The starting design was a nanobody set against a Rieske domain-containing protein from Actinomycetes, with its CDR2 lying across a target helix and the neighboring loops.

Target sequence: MDDVEFAEALETVLRDLQAQCAVQPHIRADDTYGIMLFAPDGSGQGLTSPSGGTAAERLANLADQVQEWAVEALWSEGASAVWPQCPTHPDTHPLTATVRADTAVWVCPKRGTTLTRIGELETQ

Starting nanobody: QLQLVETGGGLVKPGGSLRLSCVVSGFTVGDHKMAWVRQAPGKELEWVSTILRRGRIGYYEDSVRGRFTISTDNAKNTLYLQMSSLKPEDTAVYYCARETIHFFDYFDGMGPWGQGTQVTVSS

Predicted complex (target, then binder):
């Protein structure tokens, strides 16, 4: 994985996290474990090099990894463990990262409805 | 060899309860997202529930939220779906599956599937 691509992909996902998530990571690079996301309770989770044959697939994979950190961090803080929120199903499940037409997008898992491109969540 | 075996289905009256089990071999359930999916006769596959790695956080489709509970037992390498307050519209074959990356876009491309267990809710 190209370090420049990884940094740009991570910045894209973190922009969406900042737009809608009540928890924000403290981020550190670790020589052994790579990039680590730390939750408000001090627990850490490492990011792995995202898999995928295309840039869109790699971005969606990275979004899925950051989402798993975010919902665990929300859960540990006693908040609703849902990020990003589905506008039509706000309390039941988060949106899912996937690829549509070579574009990384957030979709509602119930019907696969595309909500927005990853990196373009509405600010709340 | 990767295998998933669903059990625990049956015929039950409305308002009844069942617990479905999915015994897994070849991988550890707690290391993956795991899902329950169902298919009613003549209908498309429908996502029911997902449990995240480590088994702490589960998500549910709206019509089953509050009635169904997804869980894992790593000692038995088993995924469960506890179903209560069953309704006729819950009648379906229930499958467990490993979820790899993209929940709905990859139904046909998800990891190994079990053979399913029939749940019938009828008066």
């Amino acid at each position: 994985m190209d370090d420049v691509e990884f940094a740009e992909a991570l910045e894209t996902v973190l922009r969406d996290l900042q737009a809608q998530c009540a928890v924000q990571p403290h981020i550190r690079a670790d020589d052994t474990y790579g990039i680590m996301l730390f939750a408000p309770d001090g627990s850490g989770q490492g990011l792995t090099s995202p898999s995928g044959g295309t840039a869109a697939e790699r971005l969606a994979n990275l979004a899925d990894q950051v989402q798993e950190w975010a919902v665990e961090a929300l859960w540990s803080e006693g908040a609703s463990a849902v990020w990003p929120q589905c506008p039509t199903h706000p309390d039941t499940h988060p949106l899912t990262a996937t690829v549509r037409a070579d574009t990384a997008v957030w979709v509602c898992p119930k019907r696969g409805t595309t909500l927005t491109r990853i990196g373009e969540l509405e600010t709340q | 060899q990767l295998q998933l075996v669903e059990t625990g289905g049956g015929l039950v009256k409305p308002g009844g309860s069942l617990r479905l089990s999915c015994v897994v071999s070849g991988f550890t359930v707690g290391d993956h997202k795991m899902a329950w999916v169902r298919q009613a006769p003549g209908k498309e596959l429908e996502w029911v529930s997902t449990i995240l790695r480590r088994g702490r956080i589960g998500y549910y489709e709206d019509s089953v939220r509050g009635r169904f509970t997804i869980s894992t037992d790593n000692a038995k390498n088993t995924l469960y779906l506890q179903m209560s307050s069953l309704k006729p519209e819950d009648t379906a074959v229930y499958y467990c599956a490993r979820e790899t990356i993209h929940f709905f876009d990859y139904f046909d491309g998800m990891g190994p599937w079990g053979q399913g267990t029939q749940v019938t809710v009828s008066s």

Numbering is sequential along each chain and follows no antibody scheme. The binder's K33, R53 and R56 formed salt bridges with D64, E68 and E72, respectively, on the target helix. Binder I57 rested against target V71, E72, W75 and A81, while binder Y59 hydrogen-bonded to the A81 backbone and lay against target H93 and P94. The framework reached target T92, H93 and K110. All structures and effects described here came from computational prediction, and none was measured. Each design was compared with the baseline, the best design up to that point.

## Design 1: F104W and D108P

The CDR3 replacements F104W and D108P were predicted to improve binding greatly. F104 had only grazed target G112, whereas the larger tryptophan lay against target T96 and P109. Binder I101 and H102 also gained contacts with target E57. Position 108 made no lasting contact in either form, although proline may have helped by restricting the loop's shape. The two effects could not be separated, and both replacements entered the baseline.

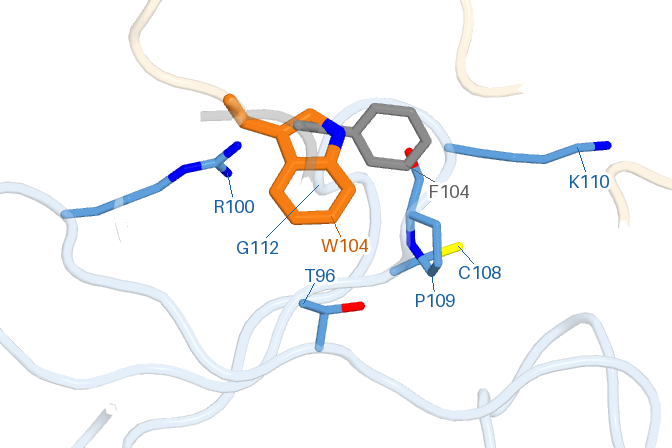
F104W near target T96, P109 and G112, with the old side chain gray, the new one orange and target residues blue. In every panel, a dashed line is a polar contact in that particular model; a bond that most other predictions lack is treated as absent in the text.

## Design 2: G58P and T100D

Together, G58P in CDR2 and T100D in CDR3 were predicted to be neutral. Neither position engaged the target steadily before or after, which may explain why a rigid ring and a new charge were tolerated. The baseline was unchanged.

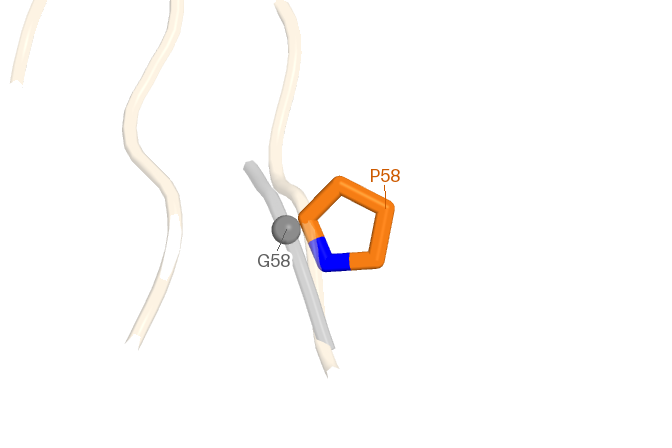
G58P, with no target residue near enough to be drawn.

## Design 3: K33H and I57L

Combining K33H in CDR1 with I57L in CDR2 was computed to be strongly unfavorable. The binder could no longer be placed reliably, so its new contacts were unknown. Histidine, shorter than lysine and mostly uncharged, would struggle to keep the salt bridge to target D64, and leucine's different branching may have fitted less well around target V71 and W75. Neither was kept.

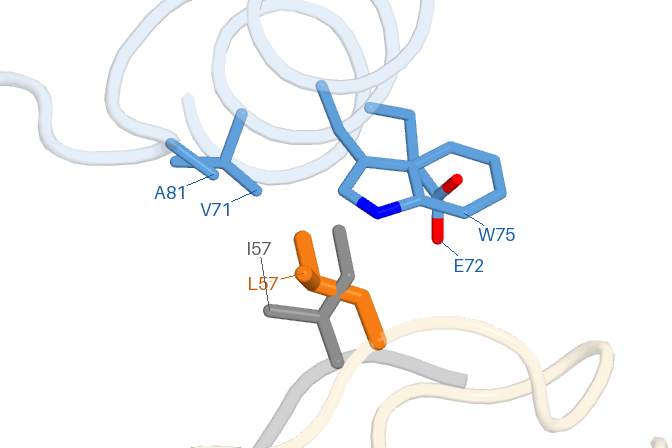
I57L among target V71, E72, W75 and A81.

## Design 4: R56W and Y59V

With R56W and Y59V in CDR2, the modelled interface deteriorated sharply, and the baseline stood. No dependable pose emerged. Tryptophan could not reproduce arginine's salt bridge to target E72, and valine lacked both the hydroxyl for the target's A81 backbone and the ring that had covered its H93 and P94. Either loss might have been enough.

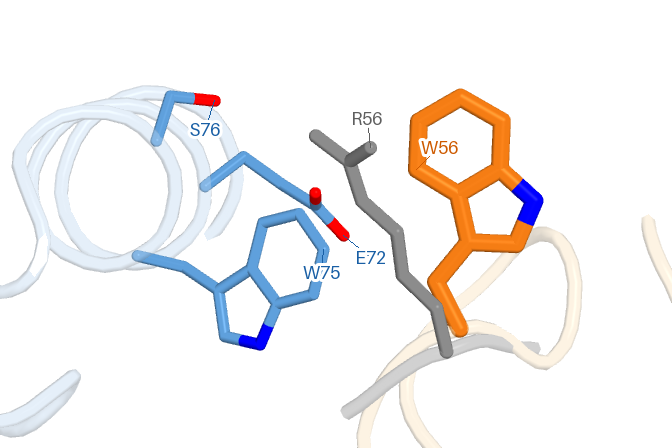
R56W laid onto the baseline pose, near target E72, W75 and S76.

## Design 5: R56Y and I57M

The adjacent replacements R56Y and I57M were predicted to be highly deleterious and were dropped. The binder's placement was again uncertain. Arginine had offered both a charge for target E72 and a surface for target W75, and tyrosine could supply only the latter. Flexible methionine may also have been a poor substitute for compact isoleucine.

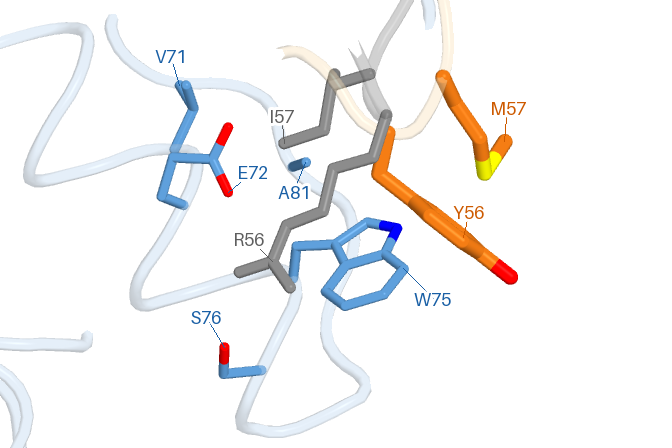
R56Y and I57M superimposed on the baseline pose, beside target V71, E72, W75 and A81.

## Design 6: R53S and W104R

R53S in CDR2, paired with W104R in CDR3, was predicted to impair binding severely. R53 had bridged target D64 and E68, and W104 had covered target T96 and P109. With no trustworthy pose, the cause could only be inferred: serine removed a positive charge from an acidic patch, while arginine brought one to an uncharged surface. The baseline was retained.

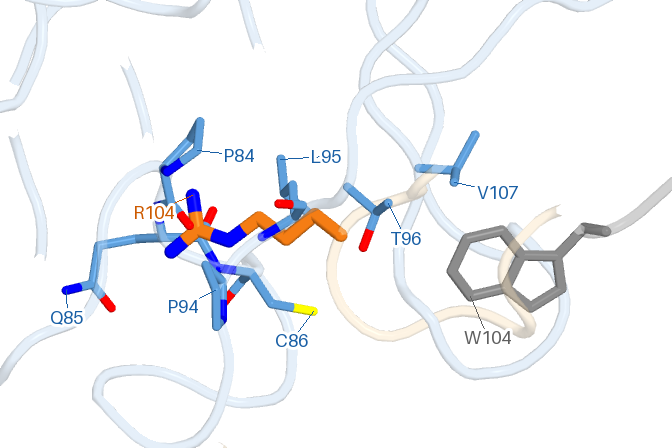
W104R laid onto the baseline pose, near target P94, L95, T96 and V107.

## Design 7: L52Y and R54H

The CDR2 pair L52Y and R54H was computed to be unfavorable and was not kept. Where leucine had merely brushed target V71, tyrosine lay against target Q67, E68 and V71 and hydrogen-bonded to Q67. However, histidine gave up the salt bridge that R54 made with target E72, and binder I57 ceded its packing against target A81 to binder Y59. These losses may have outweighed the new contacts.

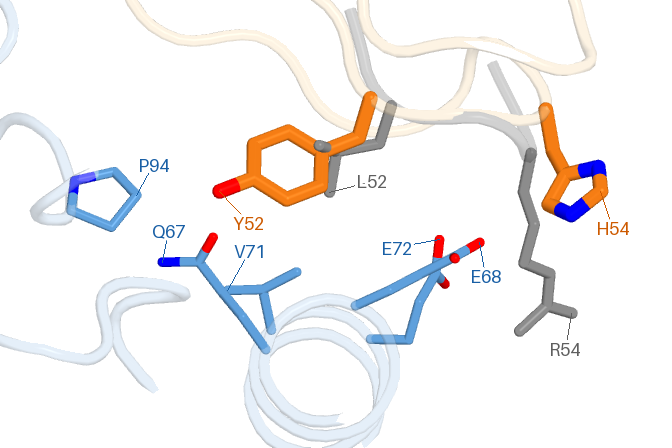
L52Y and R54H beside target Q67, E68, V71 and E72.

## Design 8: I57V and Y59R

I57V with Y59R was predicted to be very harmful, leaving the baseline in place. The model found no convincing arrangement of the two proteins. Valine offered less nonpolar surface to target V71, W75 and A81, and arginine probably could not mimic the fit of tyrosine's ring against target H93 and P94.

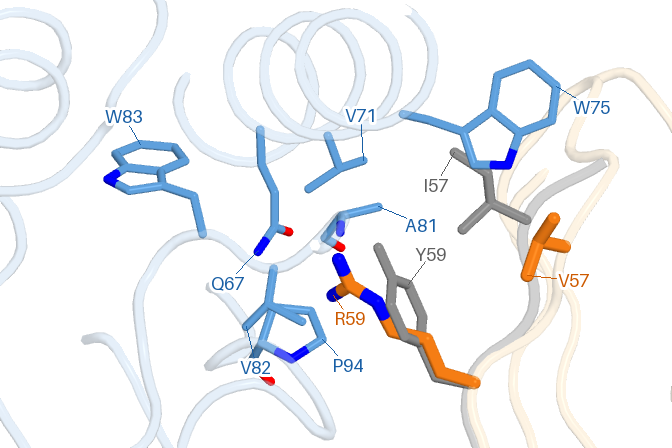
I57V and Y59R superimposed on the baseline pose, near target V71, W75, A81 and P94.

## Design 9: L52Y and I101W

When L52Y was combined with I101W in CDR3, the modelled interface deteriorated greatly. Y52 again met target E68 and V71. I101 had lain against target E57 and A60, with a backbone hydrogen bond to target T98; tryptophan instead met target E57 and N61, and binder H102 lost its hydrogen bond to E57. The bulky ring may have displaced the loop, though Y52 could have shared the blame. Both were discarded.

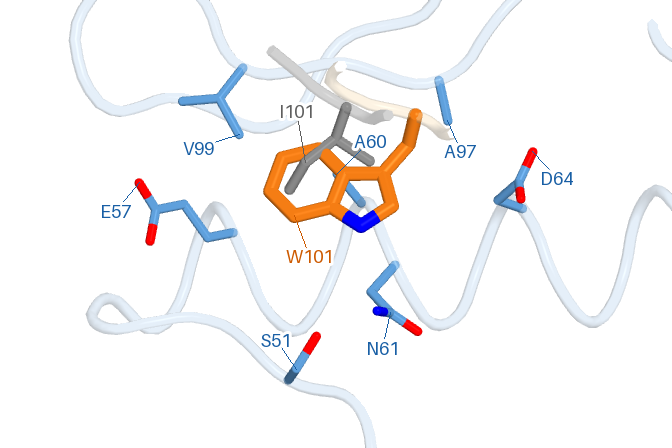
I101W near target E57, A60, N61 and V99.

## Design 10: I57Y and E99T

Replacements I57Y in CDR2 and E99T in CDR3 were computed to be highly unfavorable and were not adopted. The resulting pose was too uncertain to interpret. Binder E99 had only skimmed target T96, whereas I57 was closely surrounded, so crowding by tyrosine near target V71 and W75 was a plausible but unproven cause.

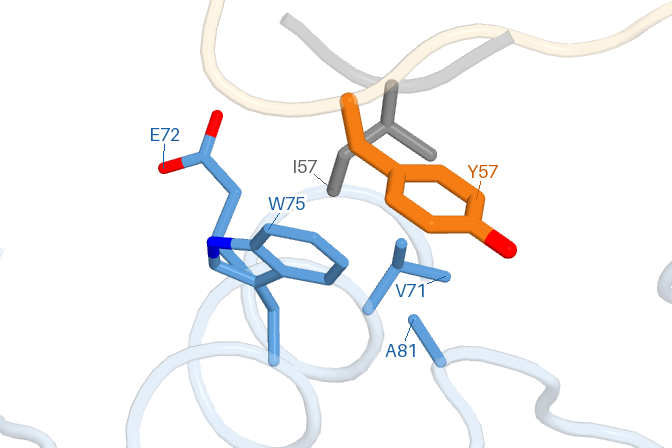
I57Y beside target V71, E72, W75 and A81.

## Design 11: W104F and F107Y

W104F and F107Y, both in CDR3, were predicted to be beneficial and joined the baseline. The restored phenylalanine kept tryptophan's contacts with target T96 and P109 and added nonpolar V107. Position 107 of the binder had no persistent contact with either ring, so its role went unexplained. Tryptophan was evidently dispensable, hinting that D108P had mattered in the earlier gain.

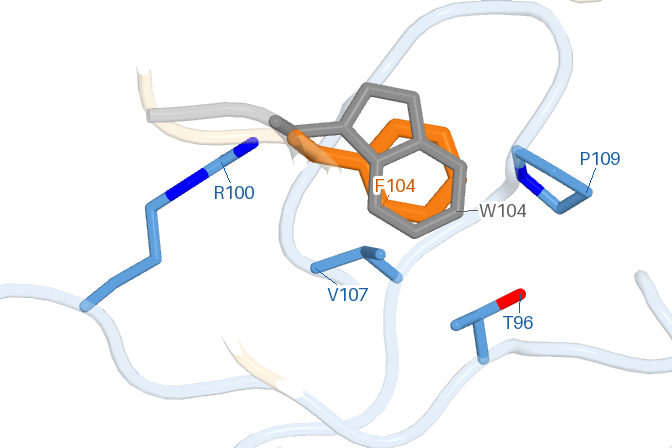
W104F near target T96, V107 and P109.

## Design 12: H102K and F104T

The CDR3 replacements H102K and F104T were predicted to impair binding greatly, and neither was retained. Lysine lost histidine's hydrogen bond to target E57 and scarcely reached that residue, despite its complementary charge. Threonine, probably too small, gave up phenylalanine's hold on target T96, V107 and P109.

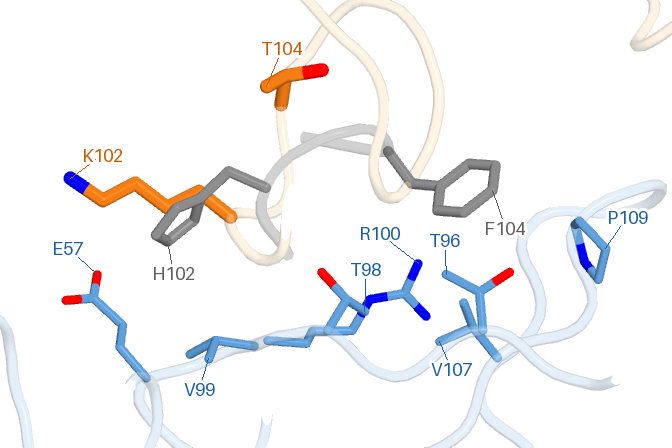
H102K and F104T near target E57, T96, V107 and P109.

## Design 13: R54Y and H102K

Pairing R54Y with H102K was predicted to be strongly deleterious. Tyrosine forfeited arginine's salt bridge to target E72 and found no other steady partner. Lysine lay against target E57 this time, but still lacked histidine's hydrogen bond, suggesting that geometry counted for more than charge there. The baseline held.

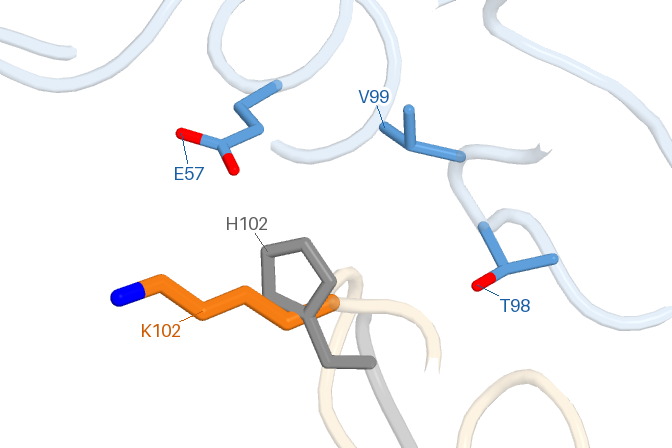
H102K beside target E57, T98 and V99.

## Design 14: I101R and D105N

I101R and D105N in CDR3 were computed to be very unfavorable and were set aside. Arginine met target D64, abandoning isoleucine's contacts with target E57 and A60 and its backbone hydrogen bonds to target T98 and V99. Asparagine reduced a salt bridge with target R100 to a hydrogen bond. Binder W47, R54 and H102 also lost contacts, which suggested a wider shift.

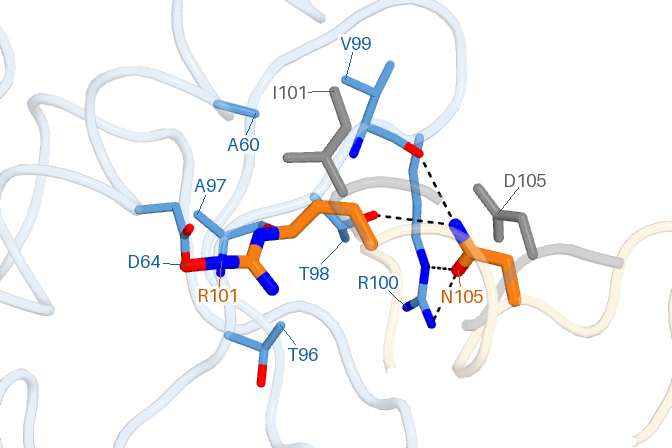
I101R and D105N near target A60, D64, T98, V99 and R100.

## Design 15: L52G and T100D

With L52G and T100D, the modelled interface improved, and this design became the baseline. Glycine gave up leucine's glancing contacts with target V71 and E72, and aspartate only brushed target A97. The gains lay elsewhere: binder K33 and E99 hydrogen-bonded to target Q67 and T96, respectively, and binder Y59 reached target V82, although binder R65 left target T92. Removing leucine may have let the surfaces settle closer. T100D had been part of a neutral pair earlier, but neither replacement was tested alone.

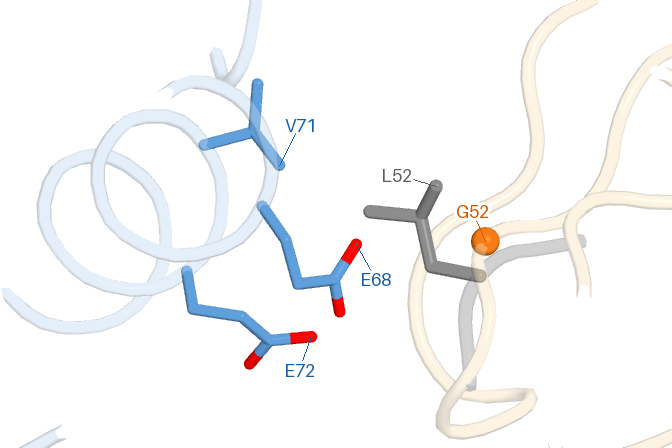
L52G opposite target E68, V71 and E72.

## Design 16: I57L and Y59H

I57L and Y59H in CDR2 were predicted to be very harmful and were not kept. Leucine still met target V71, E72 and W75 but lost A81. Histidine preserved the hydrogen bond to the target's A81 backbone and the contact with P94, but no longer packed against A81, V82 or H93. Binder R54 also lost target E72, and binder R56 lost target W75. Modest changes of shape appeared to loosen the whole patch.

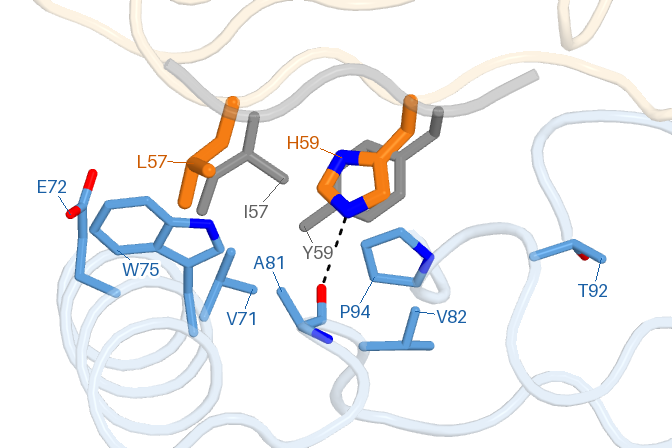
I57L and Y59H among target V71, W75, A81, V82 and P94.

## What the target favored

Design 15 was the best overall, with a confidently modelled interface and predicted binding far better than at the start. It carried L52G, T100D, F107Y and D108P, with position 104 back to phenylalanine.

Final nanobody: QLQLVETGGGLVKPGGSLRLSCVVSGFTVGDHKMAWVRQAPGKELEWVSTIGRRGRIGYYEDSVRGRFTISTDNAKNTLYLQMSSLKPEDTAVYYCAREDIHFFDYYPGMGPWGQGTQVTVSS

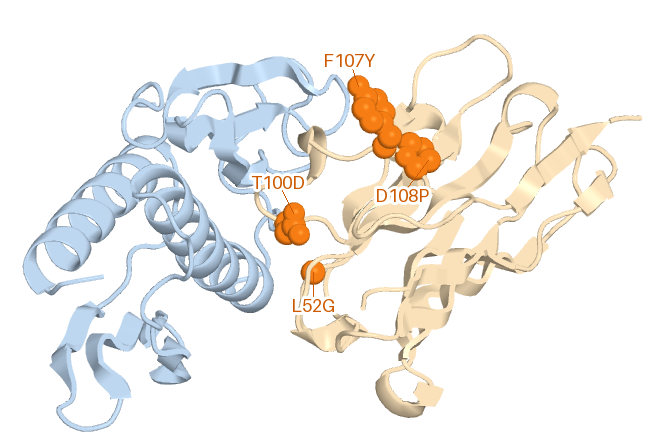
The final complex, with the target pale blue, the binder pale orange and side chains that differ from the start as orange spheres.

Because replacements came in pairs, preferences at single positions remained inferences. The predictions favored positive side chains at binder positions 33, 53, 54 and 56, facing the target's acidic D64, E68 and E72. Beside them, they favored isoleucine at 57 against target V71, W75 and A81, and tyrosine at 59 for both packing and a hydrogen bond to the target backbone. Framework W47 and E61 supplied a ring and a negative charge near target H93 and K110.

In CDR3, the predictions favored compact, nonpolar I101 with its backbone bonded to the target strand, H102 hydrogen-bonded to target E57, and an aromatic ring at 104, which finally lay against target T98, V107 and G112. They disfavored designs that removed the positive charges, reshaped 57 or 59, enlarged 52 or 101, put lysine at 102 or made 104 polar. The retained replacements all lay at positions with little direct contact, suggesting that the predicted gains came from better seating of side chains the binder already had.